Interviewer: The target is oxidized purine nucleoside triphosphate hydrolase: MNIKEYELRLVEPPRQVTITLLLRDHEILLAMKKRGFGSGKWNGVGGKAGQNETVLEAAVRETQEEICVVPKDLQHVGLITFYHPYSHDGQGFNQQVSVYLSRDWQGEPQETEEMRPQWFDLDAIPYHVMWWDDEIWLPLVLSGKKVLAAFMFDENEKIIDQIVEPVVDLN

The starting binder is an antibody Fv: VH: QVQLVQSGAEVKKPGASVKVSCKASGYTSTLYEINWVRQAPGQGLEWMGDIYIYLGTTQYDKKFQGRVTMTRDTSISTAYMELSRLRSDDTAVYYCAREPLTDDGPTGMDVWGQGTTVTVSS VL: DIQMTQSPSFLSASVGDRVTITCRASQGVSSYLAWYQQKPEKAPKRLIYAASNLASGVPSRFSGSGSGTEFTLTISSLQPEDFATYYCQQYKGSTYTFGQGTKLEIK

Co-folded model of the target and the binder:
């Protein structure tokens, strides 16, 4: 089964999730999750949108909670859907991730109980300790493109299908 | 359309405090800042600080730190600026101005209140 | 604090003239710069944001340019209704500053 076939079967929208990436000069801020799912991997800061908030509101809240920074400038640069059709006893688990860049913020990134931030040179992004899809879409975003993508995973978290499309406008 | 309506003019004595309100209308999210900007007679614009409405976080210009407090009540879409220990050189028009956060960058102050005249005299 | 210096402080010009006002920041502000117009006894009105973006409802004779430390507001053909005081304002990071203003009078 491929992504196009799976999408035709879906009756519920995917869960809305955010990732925010801070950029300065020649560096990107990534954060290490200290425990739980995804611990041991570098990622952008973010999380699930709550029932009473927009996706953009969630991006702001999560960035403040996780690294003590209030973004002053956000650019929507990616809309990436992750399909896990074999999870939850075959009912599936699907997430749609809105990716934001920020080049201006209030405060300084700080370690919290949940996350440890670190600046990485753009030429030395630690893809080998990130989610494997990041190598596919993140370079496009960092080159100044906007990305519309989907990835489908098997029960072992291996990518079994993907669609990656650079776009001029995400809407 | 988004509008900011401020409280009315105030006359105060030196050493008093003043609290100016700024009520937003126009059906927007809470994802914006209210900036406070004052203008003494015949003078330019002076930024005092801001409050980020969604989170309640504040930033103040150094000149006003210790004398200014900015708050908000999201249930009535109203921001407040309180300036304490007033002196004659605090006589000015005080403006609130909205700065929305969008997913395409900050926009500067797109909507301004009508201004509140505060006169400090003995 | 980032100091914003406008030049000139005062300008007199005729209808139809091309007018430029400059704004210099003491530190780089990238493109986080806005221009405002203020008429006597009125609140300021945003003209330009992000250095070069024309605000909605502002006539196309207004334009902005620059980045970093040097910025320019241009009025391509001055109209009688353009007499006002003009302010630049940086909004990079946590604290903001205005330039001292440029008063434009029409001859």
């Amino acid at each position: 089964m491929n992504i196009k076939e799976y999408e035709l079967r879906l009756v519920e929208p995917p869960r809305q999730v955010t990732i925010t990436l801070l950029l300065r000069d020649h560096e990107i801020l990534l954060a290490m999750k200290k425990r739980g799912f995804g611990s041991g991997k570098w990622n952008g800061v973010g999380g699930k949108a709550g029932q009473n908030e927009t996706v953009l509101e969630a991006a702001v809240r999560e960035t403040q909670e996780e690294i003590c920074v209030v973004p002053k400038d956000l650019q929507h640069v990616g809309l990436i859907t992750f399909y896990h059709p074999y999870s939850h006893d075959g009912q599936g688990f699907n997430q749609q991730v809105s990716v934001y860049l920020s080049r201006d913020w209030q405060g300084e990134p700080q370690e919290t109980e949940e996350m440890r931030p670190q600046w990485f040179d753009l030429d030395a992004i630690p893809y080998h300790v990130m989610w494997w899809d990041d190598e596919i879409w993140l370079p496009l975003v960092l080159s100044g493109k906007k990305v519309l993508a989907a990835f489908m995973f098997d029960e072992n978290e291996k990518i079994i299908d993907q669609i990656v499309e650079p776009v001029v406008d995400l809407n | 359309q988004v509008q900011l309506v401020q409280s009315g003019a105030e006359v105060k004595k030196p050493g008093a405090s003043v609290k100016v309100s700024c009520k937003a209308s126009g059906y927007t999210s809470t994802l914006y800042e209210i900036n406070w900007v004052r203008q003494a007679p015949g003078q330019g614009l002076e930024w005092m600080g801001d409050i980020y409405i969604y989170l309640g976080t504040t930033q103040y210009d150094k000149k006003f730190q210790g004398r200014v407090t900015m708050t908000r009540d999201t249930s009535i879409s109203t921001a407040y600026m309180e300036l304490s220990r007033l002196r004659s050189d605090d006589t000015a028009v005080y403006y609130c101005a909205r700065e929305p956060l969008t997913d395409d960058g900050p926009t500067g102050m797109d909507v301004w209140g009508q201004g509140t005249t505060v006169t400090v005299s003995s | 604090d980032i100091q914003m210096t406008q030049s000139p402080s005062f300008l007199s010009a005729s209808v139809g003239d091309r007018v430029t006002i400059t704004c210099r920041a003491s530190q780089g502000v990238s493109s986080y710069l806005a221009w405002y117009q203020q008429k006597p006894e009125k609140a300021p009105k945003r003209l330009i944001y992000a250095a070069s973006n024309l605000a909605s409802g502002v006539p196309s004779r207004f334009s902005g340019s620059g980045s970093g430390t040097e910025f320019t507001l241009t009025i391509s053909s001055l109209q009688p209704e353009d007499f006002a005081t003009y302010y630049c304002q940086q909004y990079k990071g946590s604290t903001y500053t205005f330039g001292q203003g440029t008063k434009l009078e029409i001859k």

Where do they meet?

Designer: On a target helix running through Leu56, Glu57, Val60, Arg61 and Gln64, and on loops spanning Val70 to Leu74 and Arg103 to Gly107. Numbering is sequential along each chain. Antibody residues carry VH or VL, and all others are the target's. Every structure and binding change here is computed, with nothing measured.

Interviewer: The first candidate has glutamine in place of VH Thr57, which grazes Val70 and Gln106, and arginine in place of VH Gly105, which grazes Asp73 and Leu74. Does it retain less affinity than the starting baseline?

Designer: Yes, far less is predicted. No reliable pose emerges, so neither mutation can be singled out.

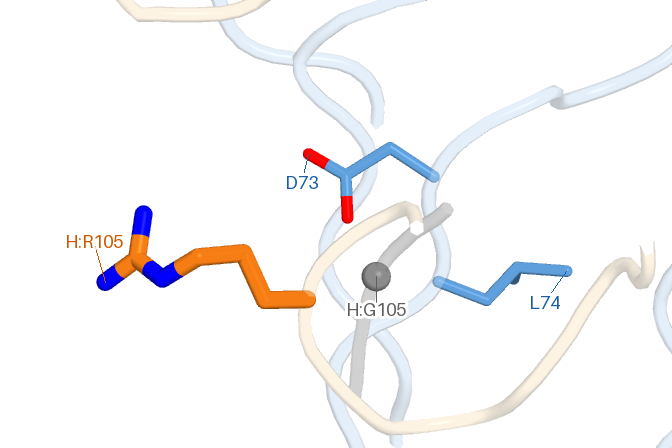
Arginine in place of VH Gly105 near Asp73 and Leu74, with the old residue gray, the new orange and the target's residues blue. Here and below, any dashes link polar atoms that lie close in one sampled model; a bond that most other predictions lack is treated as absent in the text.

Interviewer: Next come phenylalanine in place of VH Tyr54, asparagine in place of VH Pro106 and lysine in place of VL Tyr32. The VH tyrosine hydrogen-bonds to Glu53 and rests against Glu57, the proline brushes Asp73, and the VL tyrosine hydrogen-bonds to Asp73 and contacts Asp104. Is binding strength sacrificed?

Designer: Yes, predicted strength falls. Yet the phenylalanine meets Glu57, Val60 and Arg61, the asparagine hydrogen-bonds to the Lys72 backbone, and the lysine forms a salt bridge with Asp73. These may not repay the lost tyrosine contacts.

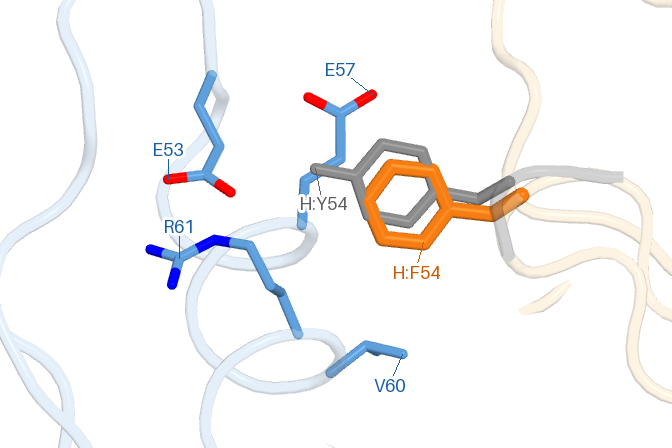
Phenylalanine in place of VH Tyr54, with Glu53, Glu57, Val60 and Arg61.

Interviewer: What is expected from glutamine alone in place of VH Tyr54, the partner of Glu53 and Glu57?

Designer: Binding is likely much impaired, and the pose is uncertain. A flexible polar side chain may cover this helix less well than a ring.

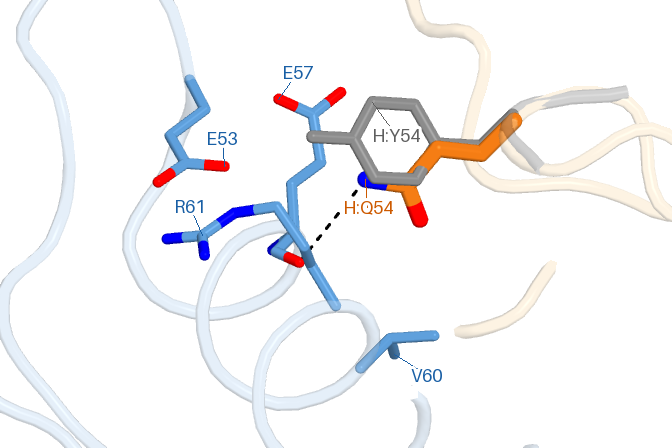
Glutamine in place of VH Tyr54, with Glu53, Glu57, Val60 and Arg61.

Interviewer: How would the binder fare with phenylalanine in place of VH Thr102, which skims Leu56 and Leu74, and tyrosine in place of VL Lys92, which skims Asp104?

Designer: Likely far worse than the baseline. There is no dependable structure to explain why.

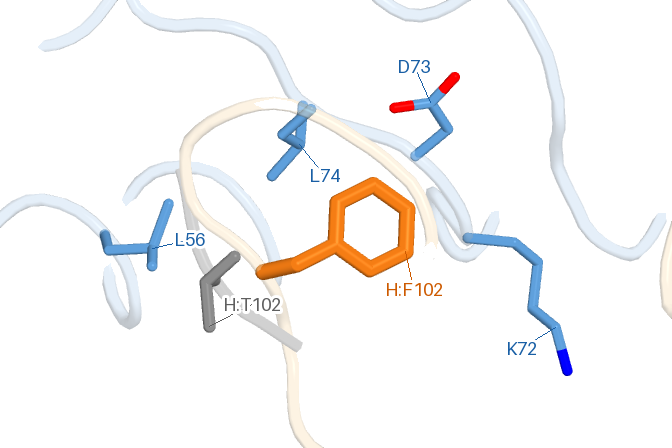
Phenylalanine in place of VH Thr102, laid onto the earlier pose beside Leu56, Lys72, Asp73 and Leu74.

Interviewer: Estimate the effect of phenylalanine in place of VH Glu33 and isoleucine in place of VH Leu101. The glutamate forms a salt bridge with Lys72, and the leucine leans on that lysine.

Designer: Binding likely improves, and this becomes the baseline. The phenylalanine lies against Lys72 and Gln106, the isoleucine lightly touches the helix and neighboring loop, and the VL Tyr91 backbone gains a hydrogen bond to Lys72. Covering lysine's hydrocarbon stem may be worth more than the salt bridge, though neither mutation is isolated.

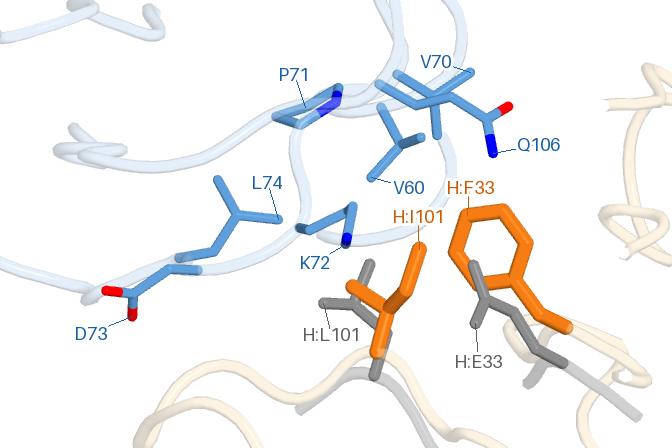
Isoleucine in place of VH Leu101 and phenylalanine in place of VH Glu33, with Val60, Val70 to Leu74, and Gln106.

Interviewer: Take lysine in place of VH Ser29, marginally touching Glu57, and aspartate in place of VH Thr102, marginally touching Leu56 and Leu74. Is less affinity retained?

Designer: Yes, less is predicted. The lysine finds no lasting partner, the aspartate stays beside the leucines, and VH Asp103 loses contact with Leu56 and His76. A charge may be unwelcome by those nonpolar side chains.

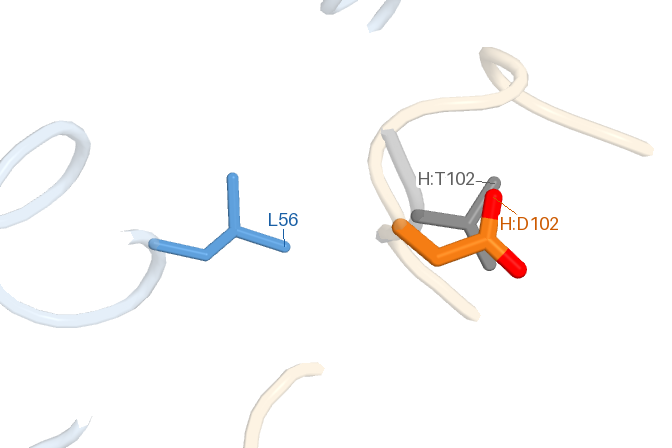
Aspartate in place of VH Thr102, with Leu56.

Interviewer: Now glycine in place of VH Asp103, which contacts Leu56 and His76, joins phenylalanine in place of VH Tyr54 and lysine in place of VL Tyr32. Those tyrosines hydrogen-bond to Glu53 and Asp73, respectively. Does this sacrifice strength?

Designer: Yes, the modelled loss is large. Without a trustworthy pose, its cause stays open.

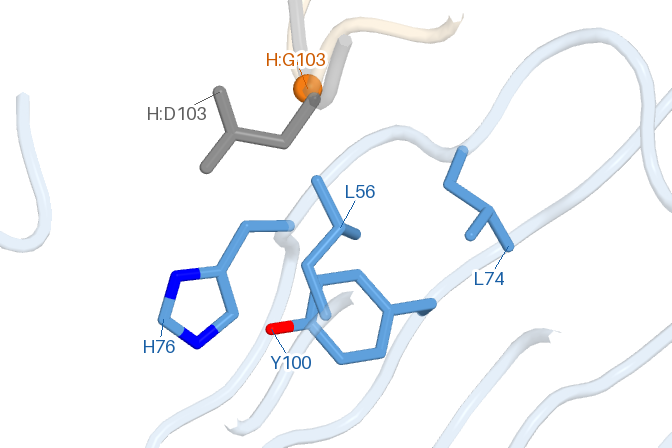
Glycine in place of VH Asp103, with Leu56, Leu74, His76 and Tyr100.

Interviewer: Combine the same two tyrosine mutations instead with valine in place of VH Thr57, which brushes Val70 and Gln106. What is the expected outcome?

Designer: Likely severely impaired, with no settled pose. Every candidate sharing that pair loses ground, which casts suspicion on it without separating its members.

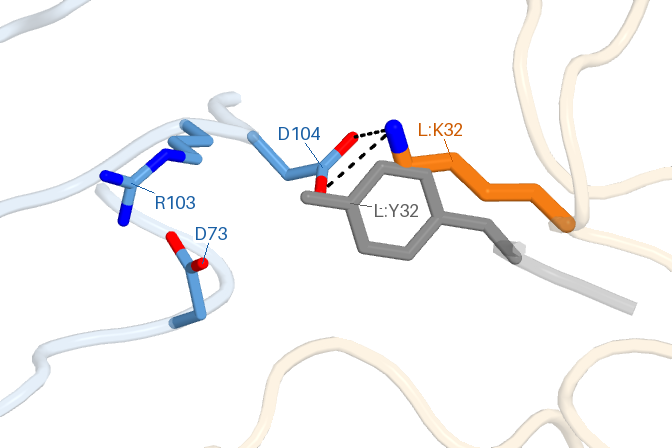
Lysine in place of VL Tyr32, with Asp73, Arg103 and Asp104.

Interviewer: Consider tyrosine in place of VH Leu31, methionine in place of VH Asp103 and histidine in place of VL Lys92. The leucine sits against Leu56, Glu57 and Val60, the aspartate meets Leu56 and His76, and the lysine grazes Lys72 and Asp104. How would that fare?

Designer: Likely far worse. Tyrosine might crowd the helix, but with three mutations and an uncertain pose, that is conjecture.

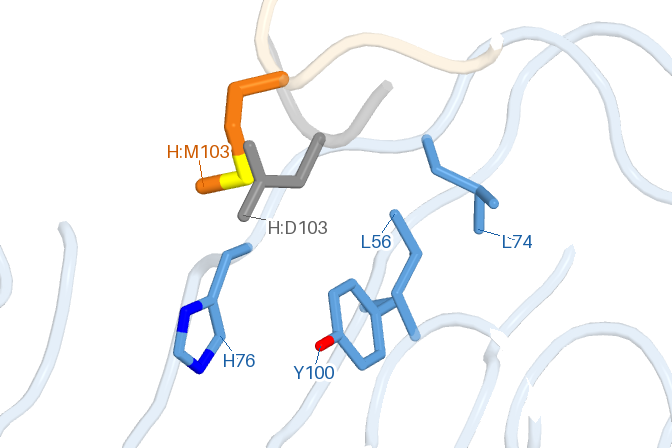
Methionine in place of VH Asp103, laid onto the earlier pose beside Leu56, Leu74, His76 and Tyr100.

Interviewer: Another candidate has asparagine in place of VH Leu55, serine in place of VH Asp104 and phenylalanine in place of VL Tyr91. The leucine contacts Arg61 and Gln64, the aspartate skims Leu74, and the tyrosine's backbone hydrogen-bonds to Lys72. Your estimate?

Designer: It likely impairs binding greatly. Losing nonpolar contact with the helix could contribute, but no reliable pose confirms that.

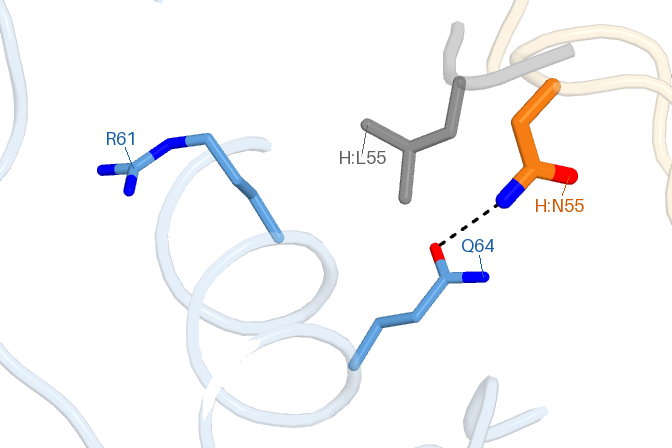
Asparagine in place of VH Leu55, with Arg61 and Gln64.

Interviewer: Does asparagine in place of VL Ser31, which has no persistent target contact, leave less affinity?

Designer: No, predicted affinity is about the same, and the baseline stays. The asparagine also lacks a partner, probably why little changes, although VH Asp103 loses its His76 contact.

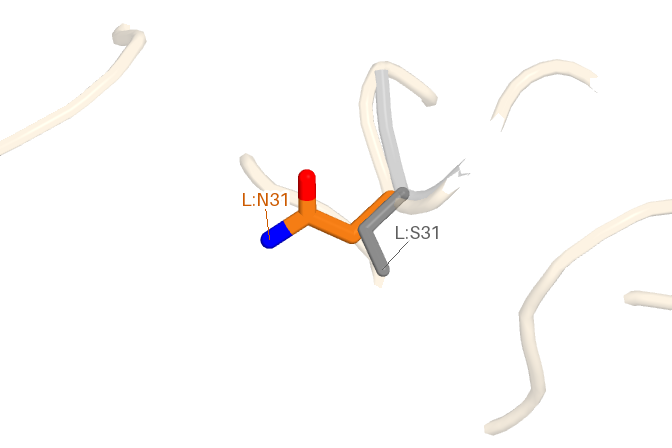
Asparagine in place of VL Ser31, with no target residue near enough to draw.

Interviewer: Next are leucine in place of VH Tyr54, aspartate in place of VH Pro106 and tyrosine in place of VL Lys92. The old tyrosine meets Glu53, Glu57 and Arg61, the proline rests on Asp73, and the lysine grazes Lys72 and Asp104. Is strength sacrificed?

Designer: No, computed strength improves, and all three enter the baseline. The pose shifts. Neither new VH residue holds a steady contact, but VL Tyr92 reaches Arg24 and Arg103 and hydrogen-bonds to the Asp25 backbone, while VH Asp50 gains a salt bridge with Lys72. The added reach may help, but the same tyrosine fares badly alongside VH Phe102, so context seems to matter.

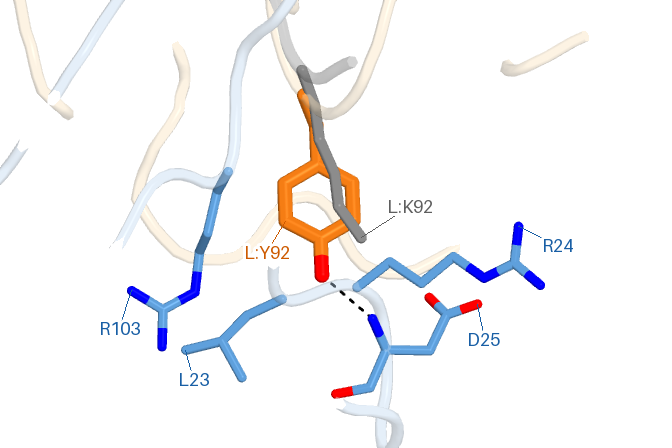
Tyrosine in place of VL Lys92, with the old binder laid onto the new pose near Leu23, Arg24, Asp25 and Arg103.

Interviewer: What is expected from glycine alone in place of VH Asp103, now resting against Leu56?

Designer: Binding is likely impaired. The glycine makes backbone hydrogen bonds with Leu74 and His76, but VH Thr102 loses its own to Lys72 and Leu74, and VH Ile101 leaves Lys72. Added flexibility may rearrange the loop at a net cost.

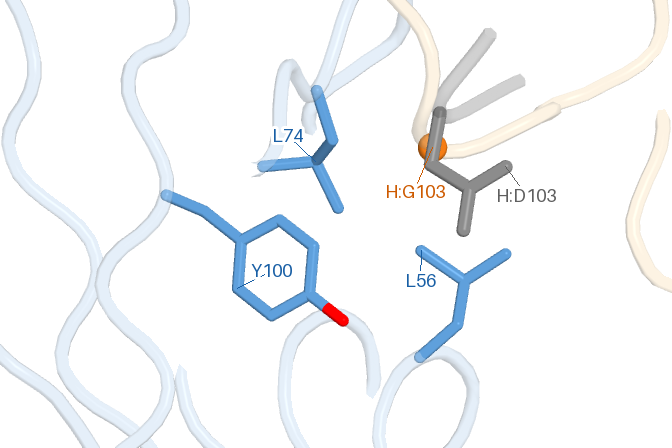
Glycine in place of VH Asp103, with Leu56, Leu74 and Tyr100.

Interviewer: Were the binder to carry leucine in place of VH Tyr52, which lies against Val70, how would it fare?

Designer: Likely better, making it the baseline. Leucine keeps the Val70 contact, while VH Leu31 gains Val60, VH Leu54 gains Glu57 and VH Leu55 gains Arg61. The smaller side chain may let its neighbors settle onto the helix, outweighing the loss of the VH Asp50 salt bridge and the hydrogen bonds from VH Thr57 to Gln106.

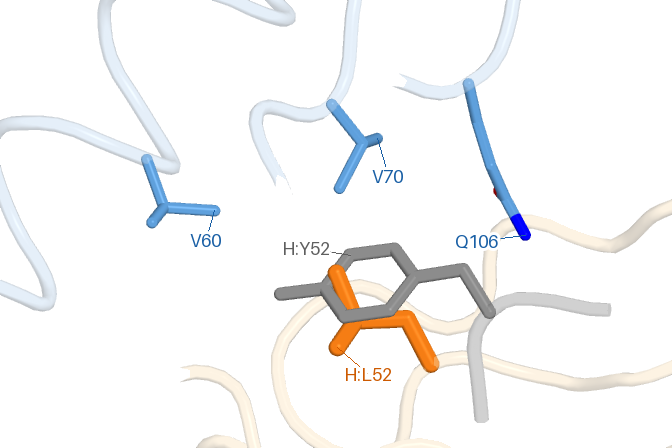
Leucine in place of VH Tyr52, with Val60, Val70 and Gln106.

Interviewer: Estimate the effect of glycine in place of VH Leu54, which touches Glu57, with asparagine in place of VL Tyr32, which engages Asp73 and Asp104.

Designer: This likely impairs binding. The glycine has no stable contact, and the asparagine hydrogen-bonds to Asp104 but gives up Asp73. Both cover less surface, which may explain the decline.

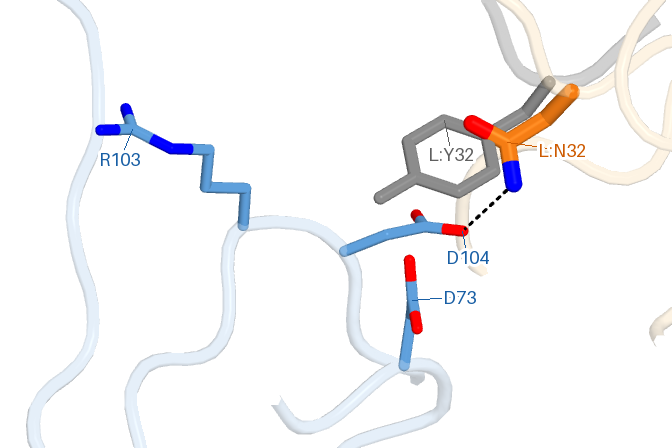
Asparagine in place of VL Tyr32, with Asp73, Arg103 and Asp104.

Interviewer: Take aspartate in place of VH Glu99, isoleucine in place of VH Asp103 and asparagine in place of VL Tyr92. The originals respectively brush Lys72, contact Leu56 and contact Asp104. Is less affinity retained?

Designer: Yes, by prediction. Isoleucine keeps Leu56, but the other two lose their partners, and VL Tyr32 lets go of Asp73. A looser hold on the target's aspartates may be responsible.

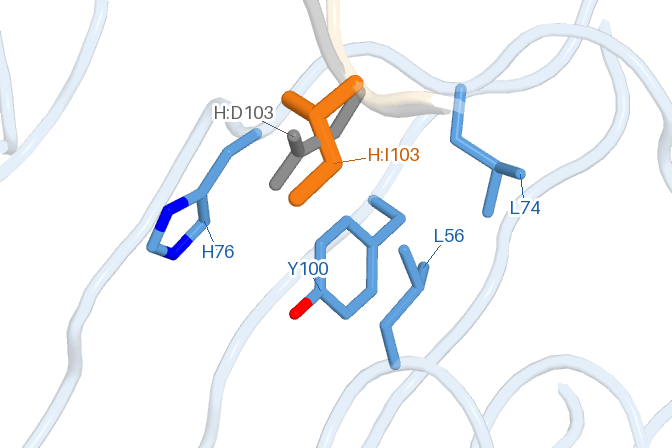
Isoleucine in place of VH Asp103, with Leu56, Leu74, His76 and Tyr100.

Interviewer: Consider arginine in place of VH Thr102, whose backbone hydrogen-bonds with Leu74, and aspartate in place of VL Tyr96, which lies against Lys72 and hydrogen-bonds to it. Does that sacrifice strength?

Designer: No, predicted strength is roughly preserved, and the baseline stays. The arginine only skims Leu56, Asp73 and Leu74, and the aspartate skims Lys72. These thinner contacts do not explain the tie.

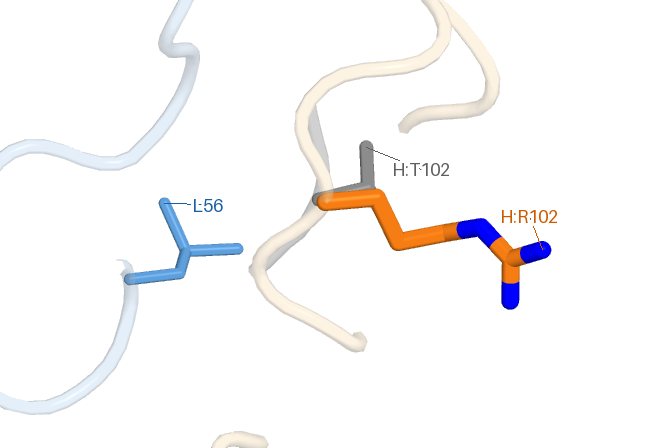
Arginine in place of VH Thr102, with Leu56.

Interviewer: Which candidate is best overall?

Designer: The one carrying VH Phe33, VH Leu52, VH Leu54, VH Ile101, VH Asp106 and VL Tyr92. It is predicted to bind far better than the start, with a confidently modelled interface: VH: QVQLVQSGAEVKKPGASVKVSCKASGYTSTLYFINWVRQAPGQGLEWMGDILILLGTTQYDKKFQGRVTMTRDTSISTAYMELSRLRSDDTAVYYCAREPITDDGDTGMDVWGQGTTVTVSS VL: DIQMTQSPSFLSASVGDRVTITCRASQGVSSYLAWYQQKPEKAPKRLIYAASNLASGVPSRFSGSGSGTEFTLTISSLQPEDFATYYCQQYYGSTYTFGQGTKLEIK

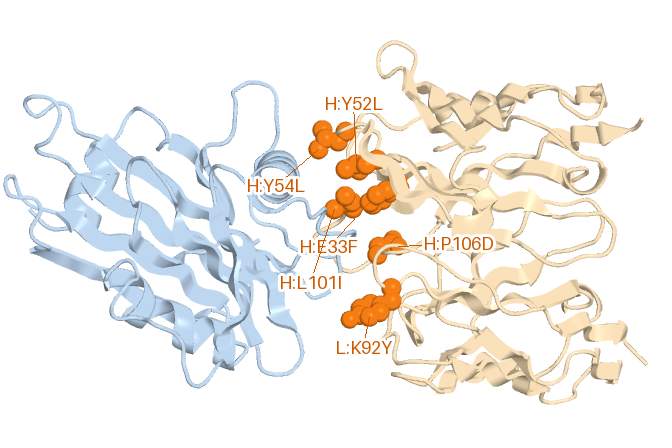
The whole final complex, with the target pale blue, the binder pale orange and side chains differing from the start as orange spheres.

Interviewer: What does this target want from a binder?

Designer: The predictions favor medium-sized nonpolar side chains along the helix and Val70, supplied by leucines at VH positions 31, 52, 54 and 55. Only at VH 52 is a gain isolated. Around Lys72 they favor nonpolar cover from VH Phe33 and VH Ile101, with hydrogen bonds from the VL Tyr91 and VL Gly93 backbones. A salt bridge there appears dispensable. Beside Asp73 and Asp104 they favor tyrosines at VL 32 and VL 92.

They disfavor glutamine at VH 54 and glycine at VH 103, each harmful alone. Less certainly, because those mutations come in groups, they argue against enlarging VH Leu31, making VH Leu55 polar, or trading away the rings of VL Tyr32 and VL Tyr92.